# Designing a minibinder against the glycine cleavage system H protein

The target is a bacterial glycine cleavage system H protein.

Target sequence: MKIEGYLFPDDLYYHKEHFWARVEGNTVTVGTTDFAQKLAGDIVFVELPSSGKTIEQGKPCGSMESGKWVGRIYAPISGKVESSNEELEDSPELVNESPYEKGWIFKVSPSNLQEDLKNLMKVDALGDFIKSEVERVKKTKG

Starting binder sequence: SRETVPERYRRRSAEFEGRIARRIRKRRAAGASEAEIQAEVAADEARFRRYVRDAFANGPFKRWELQ

In silico complex, binder last:
């Protein structure tokens, strides 16, 4: 689905800090959204969470850098990191080129999935949030 | 331990150079043509130039004007 010209796949959950979660059985894949990567510009560095790290919904678990932005990666789901996308060490541009496929950041074994999902948005609840974020960014020149 | 702007720039530049070298080796080993490799390197260089431009304009390398 497109909202304000940005792509948001229907099968994902979305965190307010602009990270997506794809739930597939007992594994959750995490990345950043089309909206976030377009605002950030060219990603040159991703600090990946270590395999085995315990993470908590809404807390920092890594970082990303572009020329326009240095920010934290916030965990959309609590649990334990299963693996991280090590291709991003040499090809961080995959976050820009393929945010929902090749640009995934890490996978987590969730510890509190059903409760955590209540704090996330699906595509049908995302419209007003993305509209307000577009307006916020227009007023924030930098 | 806080990294200065020149230290961060040098680190990112060195990381970028290392990535290019690894990409060239990996692509040759996979049988890519020299033309394909050069196009990929050019794209890498363009991305890094944009990063540097943005970082000094409005980002982590925000320029100090001494005029």
């Amino acid at each position: 689905m497109k909202i304000e010209g940005y792509l948001f796949p229907d099968d994902l959950y979305y965190h307010k800090e602009h990270f997506w979660a794809r739930v597939e059985g007992n594994t959750v894949t995490v990345g950043t959204t089309d909206f976030a990567q377009k605002l950030a510009g060219d990603i040159v560095f991703v600090e990946l969470p270590s395999s085995g790290k315990t993470i908590e919904q809404g807390k920092p678990c890594g970082s990303m850098e572009s020329g326009k932005w240095v920010g934290r990666i916030y965990a959309p789901i609590s649990g334990k990191v299963e693996s991280s996308n090590e291709e991003l060490e040499d090809s961080p541009e995959l976050v820009n080129e393929s945010p929902y496929e090749k640009g995934w950041i890490f996978k987590v074994s969730p510890s509190n999935l059903q409760e955590d999902l209540k704090n996330l948005m699906k595509v049908d609840a995302l419209g007003d949030f993305i509209k307000s974020e577009v307006e916020r960014v227009k007023k924030t020149k930098g | 331990s806080r990294e200065t702007v020149p230290e961060r720039y040098r680190r990112r530049s060195a990381e970028f150079e290392g990535r290019i070298a690894r990409r060239i080796r990996k692509r040759r080993a996979a049988g890519a043509s020299e033309a394909e490799i050069q196009a990929e390197v050019a794209a890498d260089e363009a991305r890094f130039r944009r990063y540097v431009r943005d970082a000094f304009a409005n980002g982590p390398f925000k320029r100090w004007e001494l005029q």

All structures and changes in binding described here are computed predictions, not measurements.

## Trial 1: Glu15Lys and Arg19Glu

Two charges in the binder's first helix are reversed. Glu15 only grazes target Phe45, while Arg19 hydrogen-bonds to the target backbone at Val44 and Glu89 and rests against Asp90 and Pro92.

Taken together, the edits appear to disfavor predicted binding strongly, and neither is kept. The binder can no longer be placed reliably on the target. One likely cause is that glutamate cannot donate arginine's hydrogen bonds, although this trial does not separate the edits.

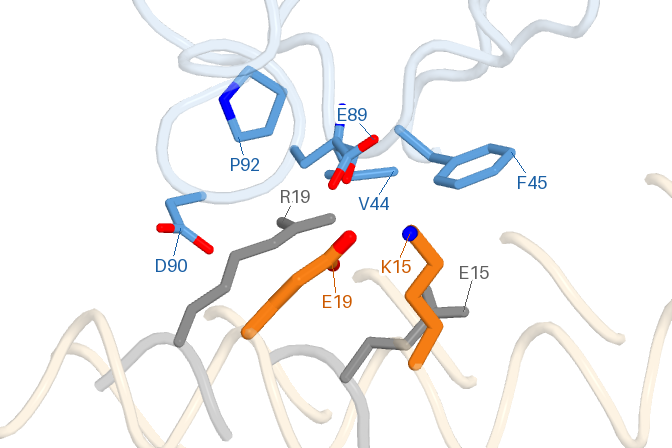
Arg19Glu and Glu15Lys, with old side chains in gray, new ones in orange, and target Val44, Phe45, Glu89, Asp90 and Pro92 in blue. Here and below, any dashes link polar atoms that lie close in one sampled model; the discussion ignores those that don't recur across predictions.

## Trial 2: Arg19Met

Binder Arg19, with its hydrogen bonds to the target backbone, now changes alone to methionine.

Under Arg19Met, predicted binding is far worse, so the starting design stands. Again no dependable binding arrangement emerges. Methionine is long and flexible but uncharged, which suggests that the site depends on arginine's charged, hydrogen-bonding tip.

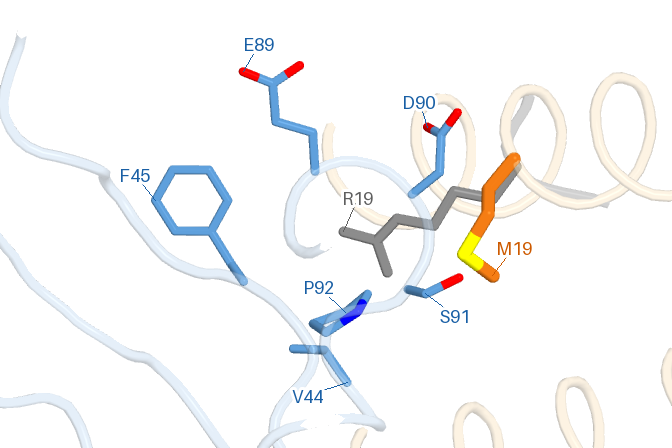
Arg19Met, laid onto the earlier design's pose, near target Val44, Glu89, Asp90 and Pro92.

## Trial 3: Phe61Pro

Phe61, in the loop after the binder's second helix, has no lasting contact with the target. It becomes proline.

Placed in the best design so far, Phe61Pro favorably shifts predicted binding and is carried forward. Pro61 sits against target Val70, and the binder settles differently: its Phe48 and Tyr51 reach target Phe45, while its Arg47 loses a salt bridge to target Glu97. Proline's restricted backbone may hold the loop in a shape that fits better.

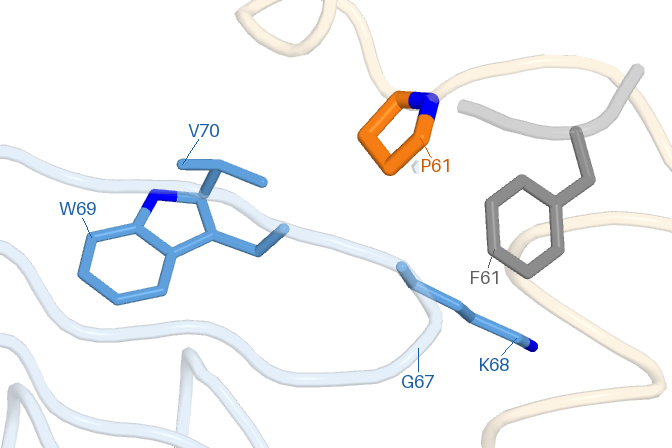
Phe61Pro near target Gly67, Lys68, Trp69 and Val70, with the old binder laid onto the new pose.

## Trial 4: Phe48Asp and Pro61Leu

Phe48, in the binder's second helix, lies against target Phe45 and becomes aspartate. Binder Pro61, touching target Val70, becomes leucine.

As a pair, the edits appear highly unfavorable for modelled binding and are dropped. The complex is too uncertain to show new contacts. A charge beside an aromatic ring could be costly, as could a more flexible loop.

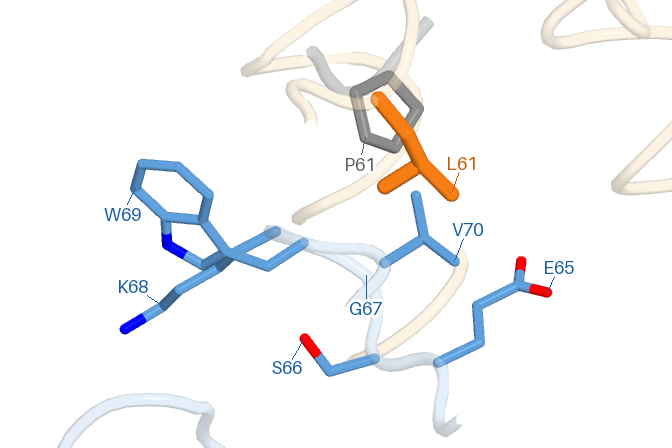
Pro61Leu beside the target segment from Glu65 to Val70.

## Trial 5: Glu15Pro and Phe48Ile

Both edited binder residues face target Phe45, which Glu15 brushes and Phe48 meets more fully.

Under Glu15Pro and Phe48Ile, computed binding is much worse, and the pair is discarded. No reliable placement is found. Proline may disrupt the first helix, and branched isoleucine may substitute poorly for a flat ring, but their effects cannot be separated.

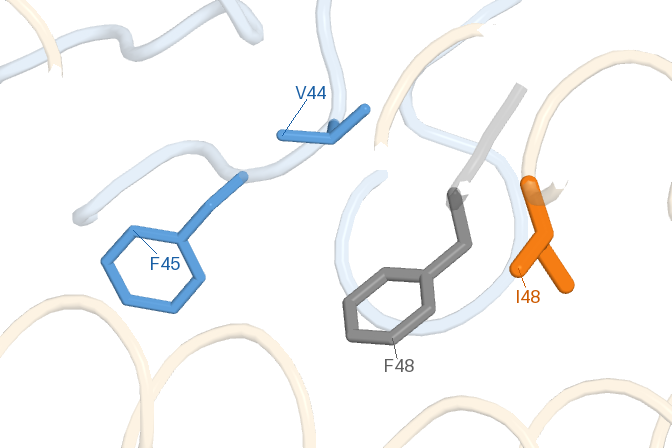
Phe48Ile with target Val44 and Phe45.

## Trial 6: Asp54Ser

Asp54, in the binder's second helix, touches target loop residues Gly67 and Lys68. It becomes serine.

Introduced into the best design so far, Asp54Ser leaves predicted binding about where it was and is not adopted. Ser54 stays against target Gly67 and hydrogen-bonds to its backbone, but the Lys68 contact goes, as does a salt bridge from binder Arg23 to target Glu93. Gains and losses may cancel.

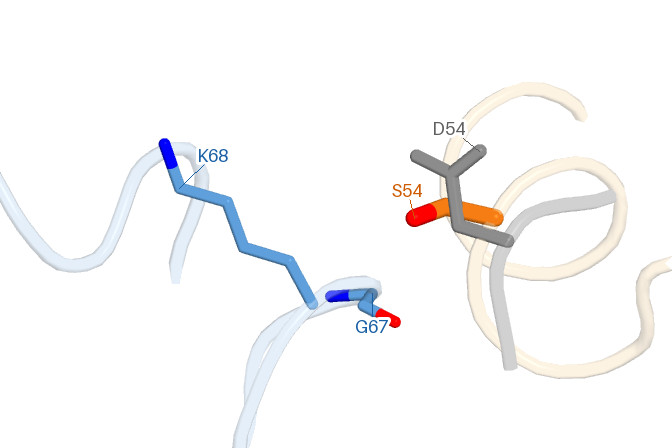
Asp54Ser with target Gly67 and Lys68.

## Trial 7: Asp44Lys and Ala55Leu

Both edits fall in the binder's second helix. Asp44 sits near another negative charge, target Glu93. Ala55 touches target Gly67, and their backbones share a hydrogen bond.

Taken together, the edits appear to favor predicted binding strongly, and both are kept. Lys44 forms a salt bridge with target Glu93 and hydrogen-bonds to Ser91 and the backbone of Asp90. Binder Arg23 gives up those same partners and pairs with target Glu87. Binder Arg47 gains a salt bridge to target Asp42, and binder Arg19 reaches target Phe45.

Leu55 has no persistent contact, so turning repulsion into attraction at position 44 is the more plausible explanation, though neither edit is tested alone.

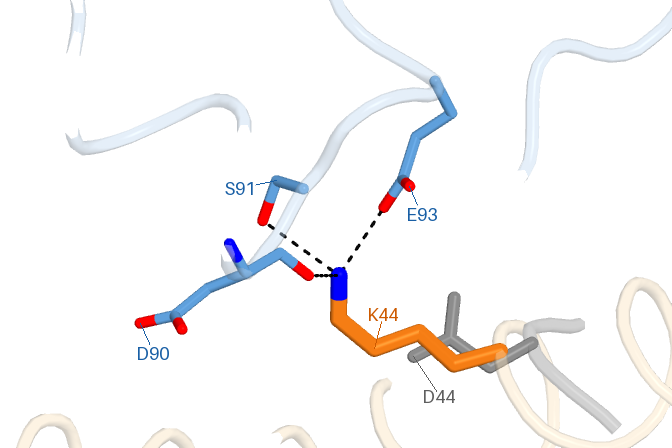
Asp44Lys with target Asp90, Ser91 and Glu93.

## Trial 8: Glu15Lys and Phe48Met

Binder Glu15 and Phe48, both now resting against target Phe45, become lysine and methionine.

Under these edits, modelled binding is essentially unaffected, and neither is retained. Both new side chains still touch Phe45, so methionine seems able to supply the nonpolar surface. The tolerance of Lys15 here also points toward Arg19Glu as the main problem in trial 1.

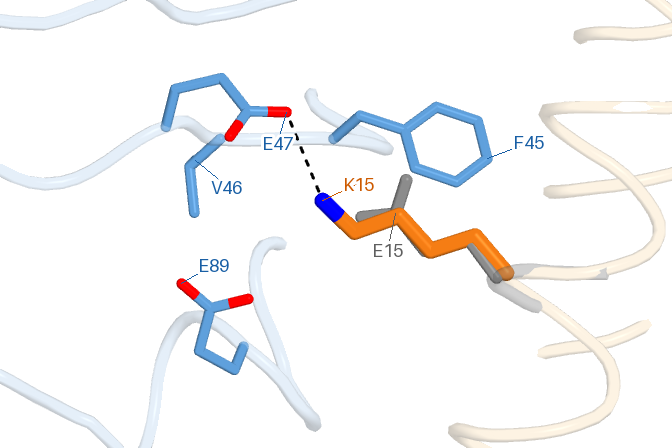
Glu15Lys with target Phe45, Val46, Glu47 and Glu89.

## Trial 9: Phe16Glu and Arg63Leu

Phe16, in the binder's first helix, only skims target Phe45. Arg63, in the binder's loop, lies near the similarly charged target Arg72.

Placed in the best design so far, the two edits shift predicted binding sharply downward and are rejected. Glu16 makes no stable contact, and Leu63 just reaches target Val70. Binder Arg23 moves from target Glu87 back to Ser91 and Glu93, while binder Lys44 loses its bond to Ser91 and binder Arg19 leaves Phe45.

Removing a repulsion is evidently not enough. Phe16 may support the binder's own fold, but the contacts do not establish this.

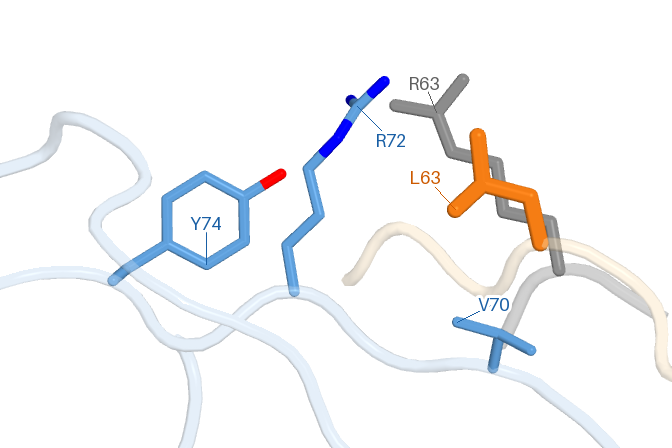
Arg63Leu with target Val70, Arg72 and Tyr74.

## Trial 10: Arg23Val and Asp54Thr

Arg23, in the binder's first helix, forms a salt bridge with target Glu87, and binder Asp54 touches target Gly67. Both become small, branched residues.

In combination, the edits appear to favor computed binding, and both are carried forward. Val23 rests against target Asp90, and Thr54 against target Gly67 and Lys68. Binder Pro61 trades Gly67 for Lys68, and binder Trp64 gains contact with target Ala40. A closer fit may explain the gain, which could come from either edit or both.

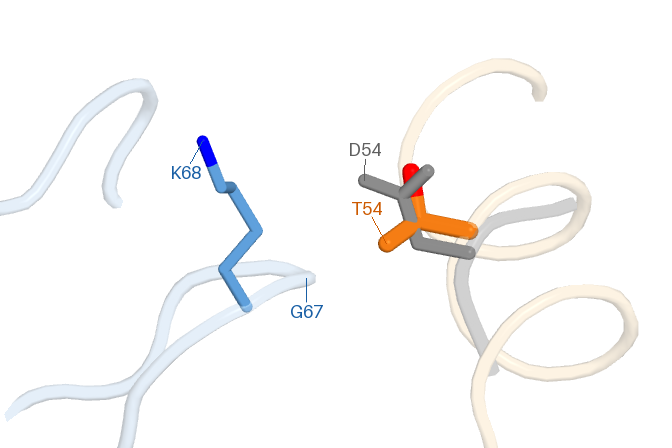
Asp54Thr with target Gly67 and Lys68.

## Trial 11: Arg22Lys and Leu66Met

Arg22, in the binder's first helix, pairs with target Asp90, and Leu66, in its loop, leans on target His18.

Under these two conservative edits, predicted binding is about the same, so neither is kept. Lys22 preserves the salt bridge. Met66 preserves the His18 contact and adds a backbone hydrogen bond to target Arg136, with no evident benefit. Similar chemistry seems to do similar work.

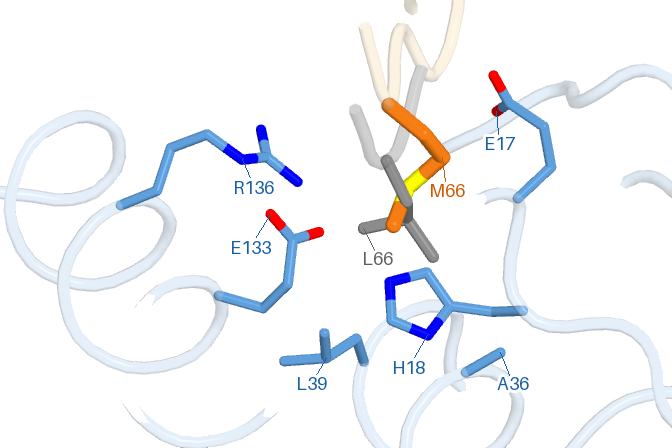
Leu66Met with nearby target residues, including His18 and Arg136.

## Trial 12: Arg19Ile and Trp64Phe

Binder Arg19 bonds to the target backbone at Val44 and Glu89 and touches Phe45, Asp90 and Pro92. Trp64, in the binder's loop, nestles against target Leu39, Ala40 and Trp69, with a backbone hydrogen bond to Val70.

Added to the best design so far, the edits unfavorably shift modelled binding and are dropped. Ile19 retains only the contacts with target Phe45 and Asp90. Phe64 keeps the backbone bond and target Trp69 but no longer reaches Leu39 or Ala40. Both smaller side chains give up interactions, so both may contribute.

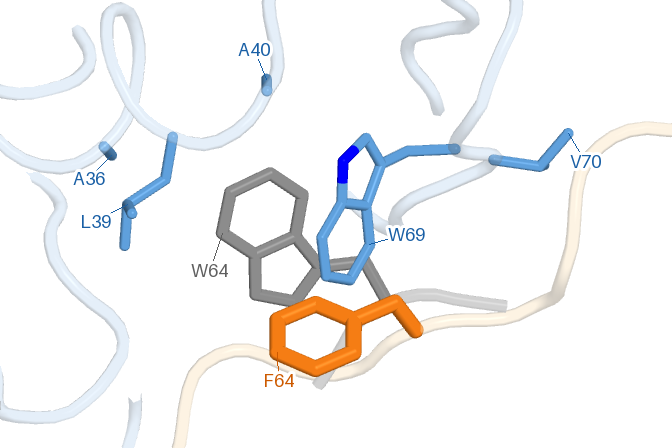
Trp64Phe with target Leu39, Ala40, Trp69 and Val70.

## Trial 13: Arg12Trp and Glu40Lys

Arg12, in the binder's first helix, lies along target Phe45 and forms a salt bridge with target Glu65. Glu40, in its second helix, has only a glancing contact with target Ser91.

Taken together, the edits appear to disfavor predicted binding greatly and are not kept. Trp12 touches both of arginine's partners and hydrogen-bonds to Glu65, while Lys40 finds no regular partner. A neutral hydrogen bond may be a poor substitute for the charge pair, although Glu40Lys could also matter.

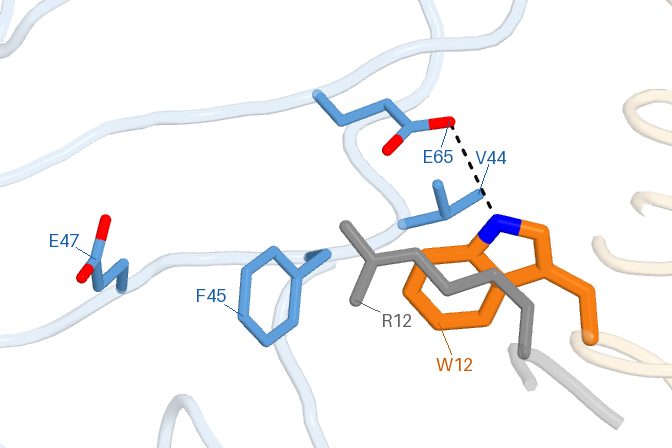
Arg12Trp with target Val44, Phe45, Glu47 and Glu65.

## Trial 14: Leu66Asp

Binder Leu66, which contacts target His18, becomes aspartate.

Under Leu66Asp, computed binding is largely unaffected, and leucine stays. Asp66 does not engage the target, and binder Pro61 and Trp64 lose target Lys68 and Ala40, respectively. However, the binder's own Glu65 now touches target Arg72 and hydrogen-bonds to that residue's backbone and to target Tyr74. The loop seems to compensate by rearranging.

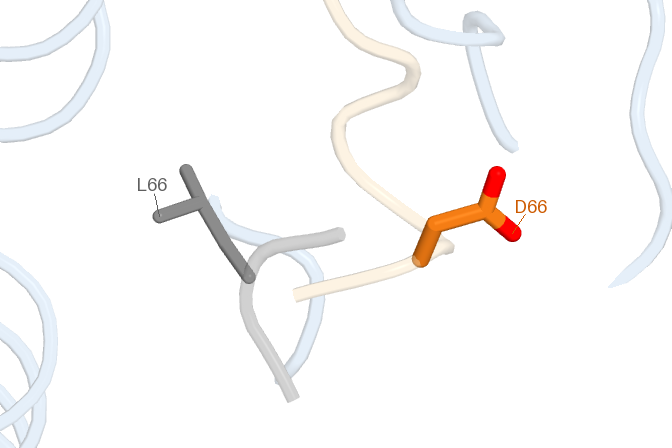
Leu66Asp, with the old binder laid onto the new pose and no target residue near enough to draw.

## Trial 15: Arg12Leu

Binder Arg12, the partner of target Phe45 and Glu65, now changes alone.

In the best design so far, Arg12Leu causes a large unfavorable shift in predicted binding and is rejected. Leu12 still touches Phe45 but cannot form the salt bridge. Binder Phe48 and Tyr51 also leave Phe45, and Tyr51 loses its hydrogen bond to target Glu65.

New contacts from binder Arg11, Arg22 and Lys26 to target Glu65, Glu89 and Asp90, respectively, do not make up the loss. Together with trial 13, this suggests that position 12 needs charge as well as packing.

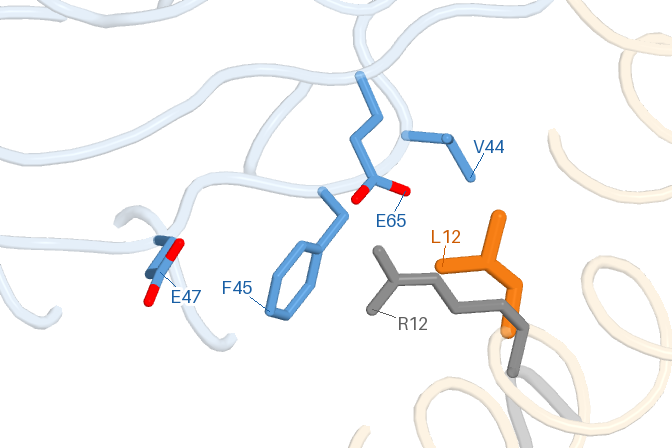
Arg12Leu with target Val44, Phe45, Glu47 and Glu65.

## Trial 16: Gln67Arg

The binder's C-terminal Gln67 touches target Glu17 and makes a backbone hydrogen bond to target Arg136. It becomes arginine.

Taken on its own, Gln67Arg appears neutral for predicted binding and is not adopted. Arg67 loses both contacts and brings a like charge near Arg136. The chain end probably contributes little.

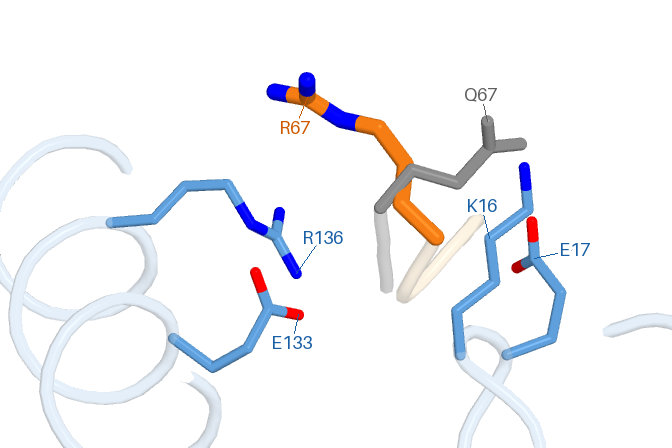
Gln67Arg with target Lys16, Glu17, Glu133 and Arg136.

## The best design and what the target favors

The best design overall comes from trial 10 and carries Arg23Val, Asp44Lys, Asp54Thr, Ala55Leu and Phe61Pro. It is predicted to bind far better than the start, and its interface is modelled with confidence.

Final binder sequence: SRETVPERYRRRSAEFEGRIARVIRKRRAAGASEAEIQAEVAAKEARFRRYVRTLFANGPPKRWELQ

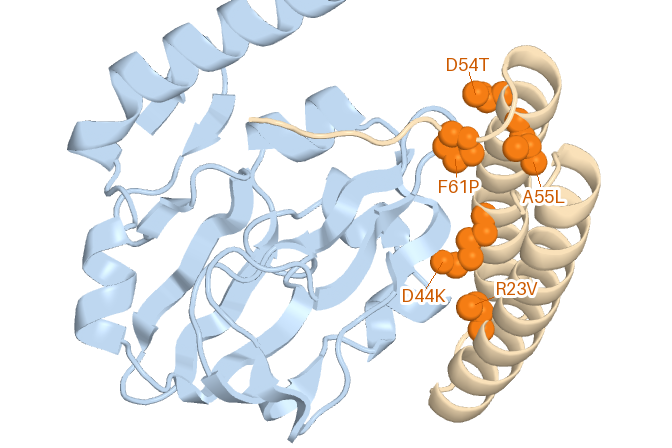
The whole final complex, with the target in pale blue, the binder in pale orange, and side chains that differ from the start as orange spheres.

The predictions favor positive side chains facing the target's acidic surface. The clearest cases, each supported by a single edit, are binder Arg12, which pairs with target Glu65, and binder Arg19, which bonds to the target backbone at Val44 and Glu89. Lysine at binder position 44, opposite target Glu93, fits the same pattern, and either arginine or lysine serves at position 22, opposite target Asp90.

They also favor nonpolar cover for target Phe45, supplied by binder Tyr51 and by phenylalanine or methionine at position 48. In the binder's loop, proline suits position 61 beside target Val70. Paired edits give less direct support to tryptophan at binder position 64 and to compact valine and threonine at 23 and 54. Positions 66 and 67 tolerate the changes tried.

Above all, the predictions argue against replacing binder Arg12 or Arg19 with an uncharged side chain. Acidic residues at binder positions 16, 19, 44 and 48, and proline at 15, also accompany poorer predicted binding, although each is assessed only alongside another edit.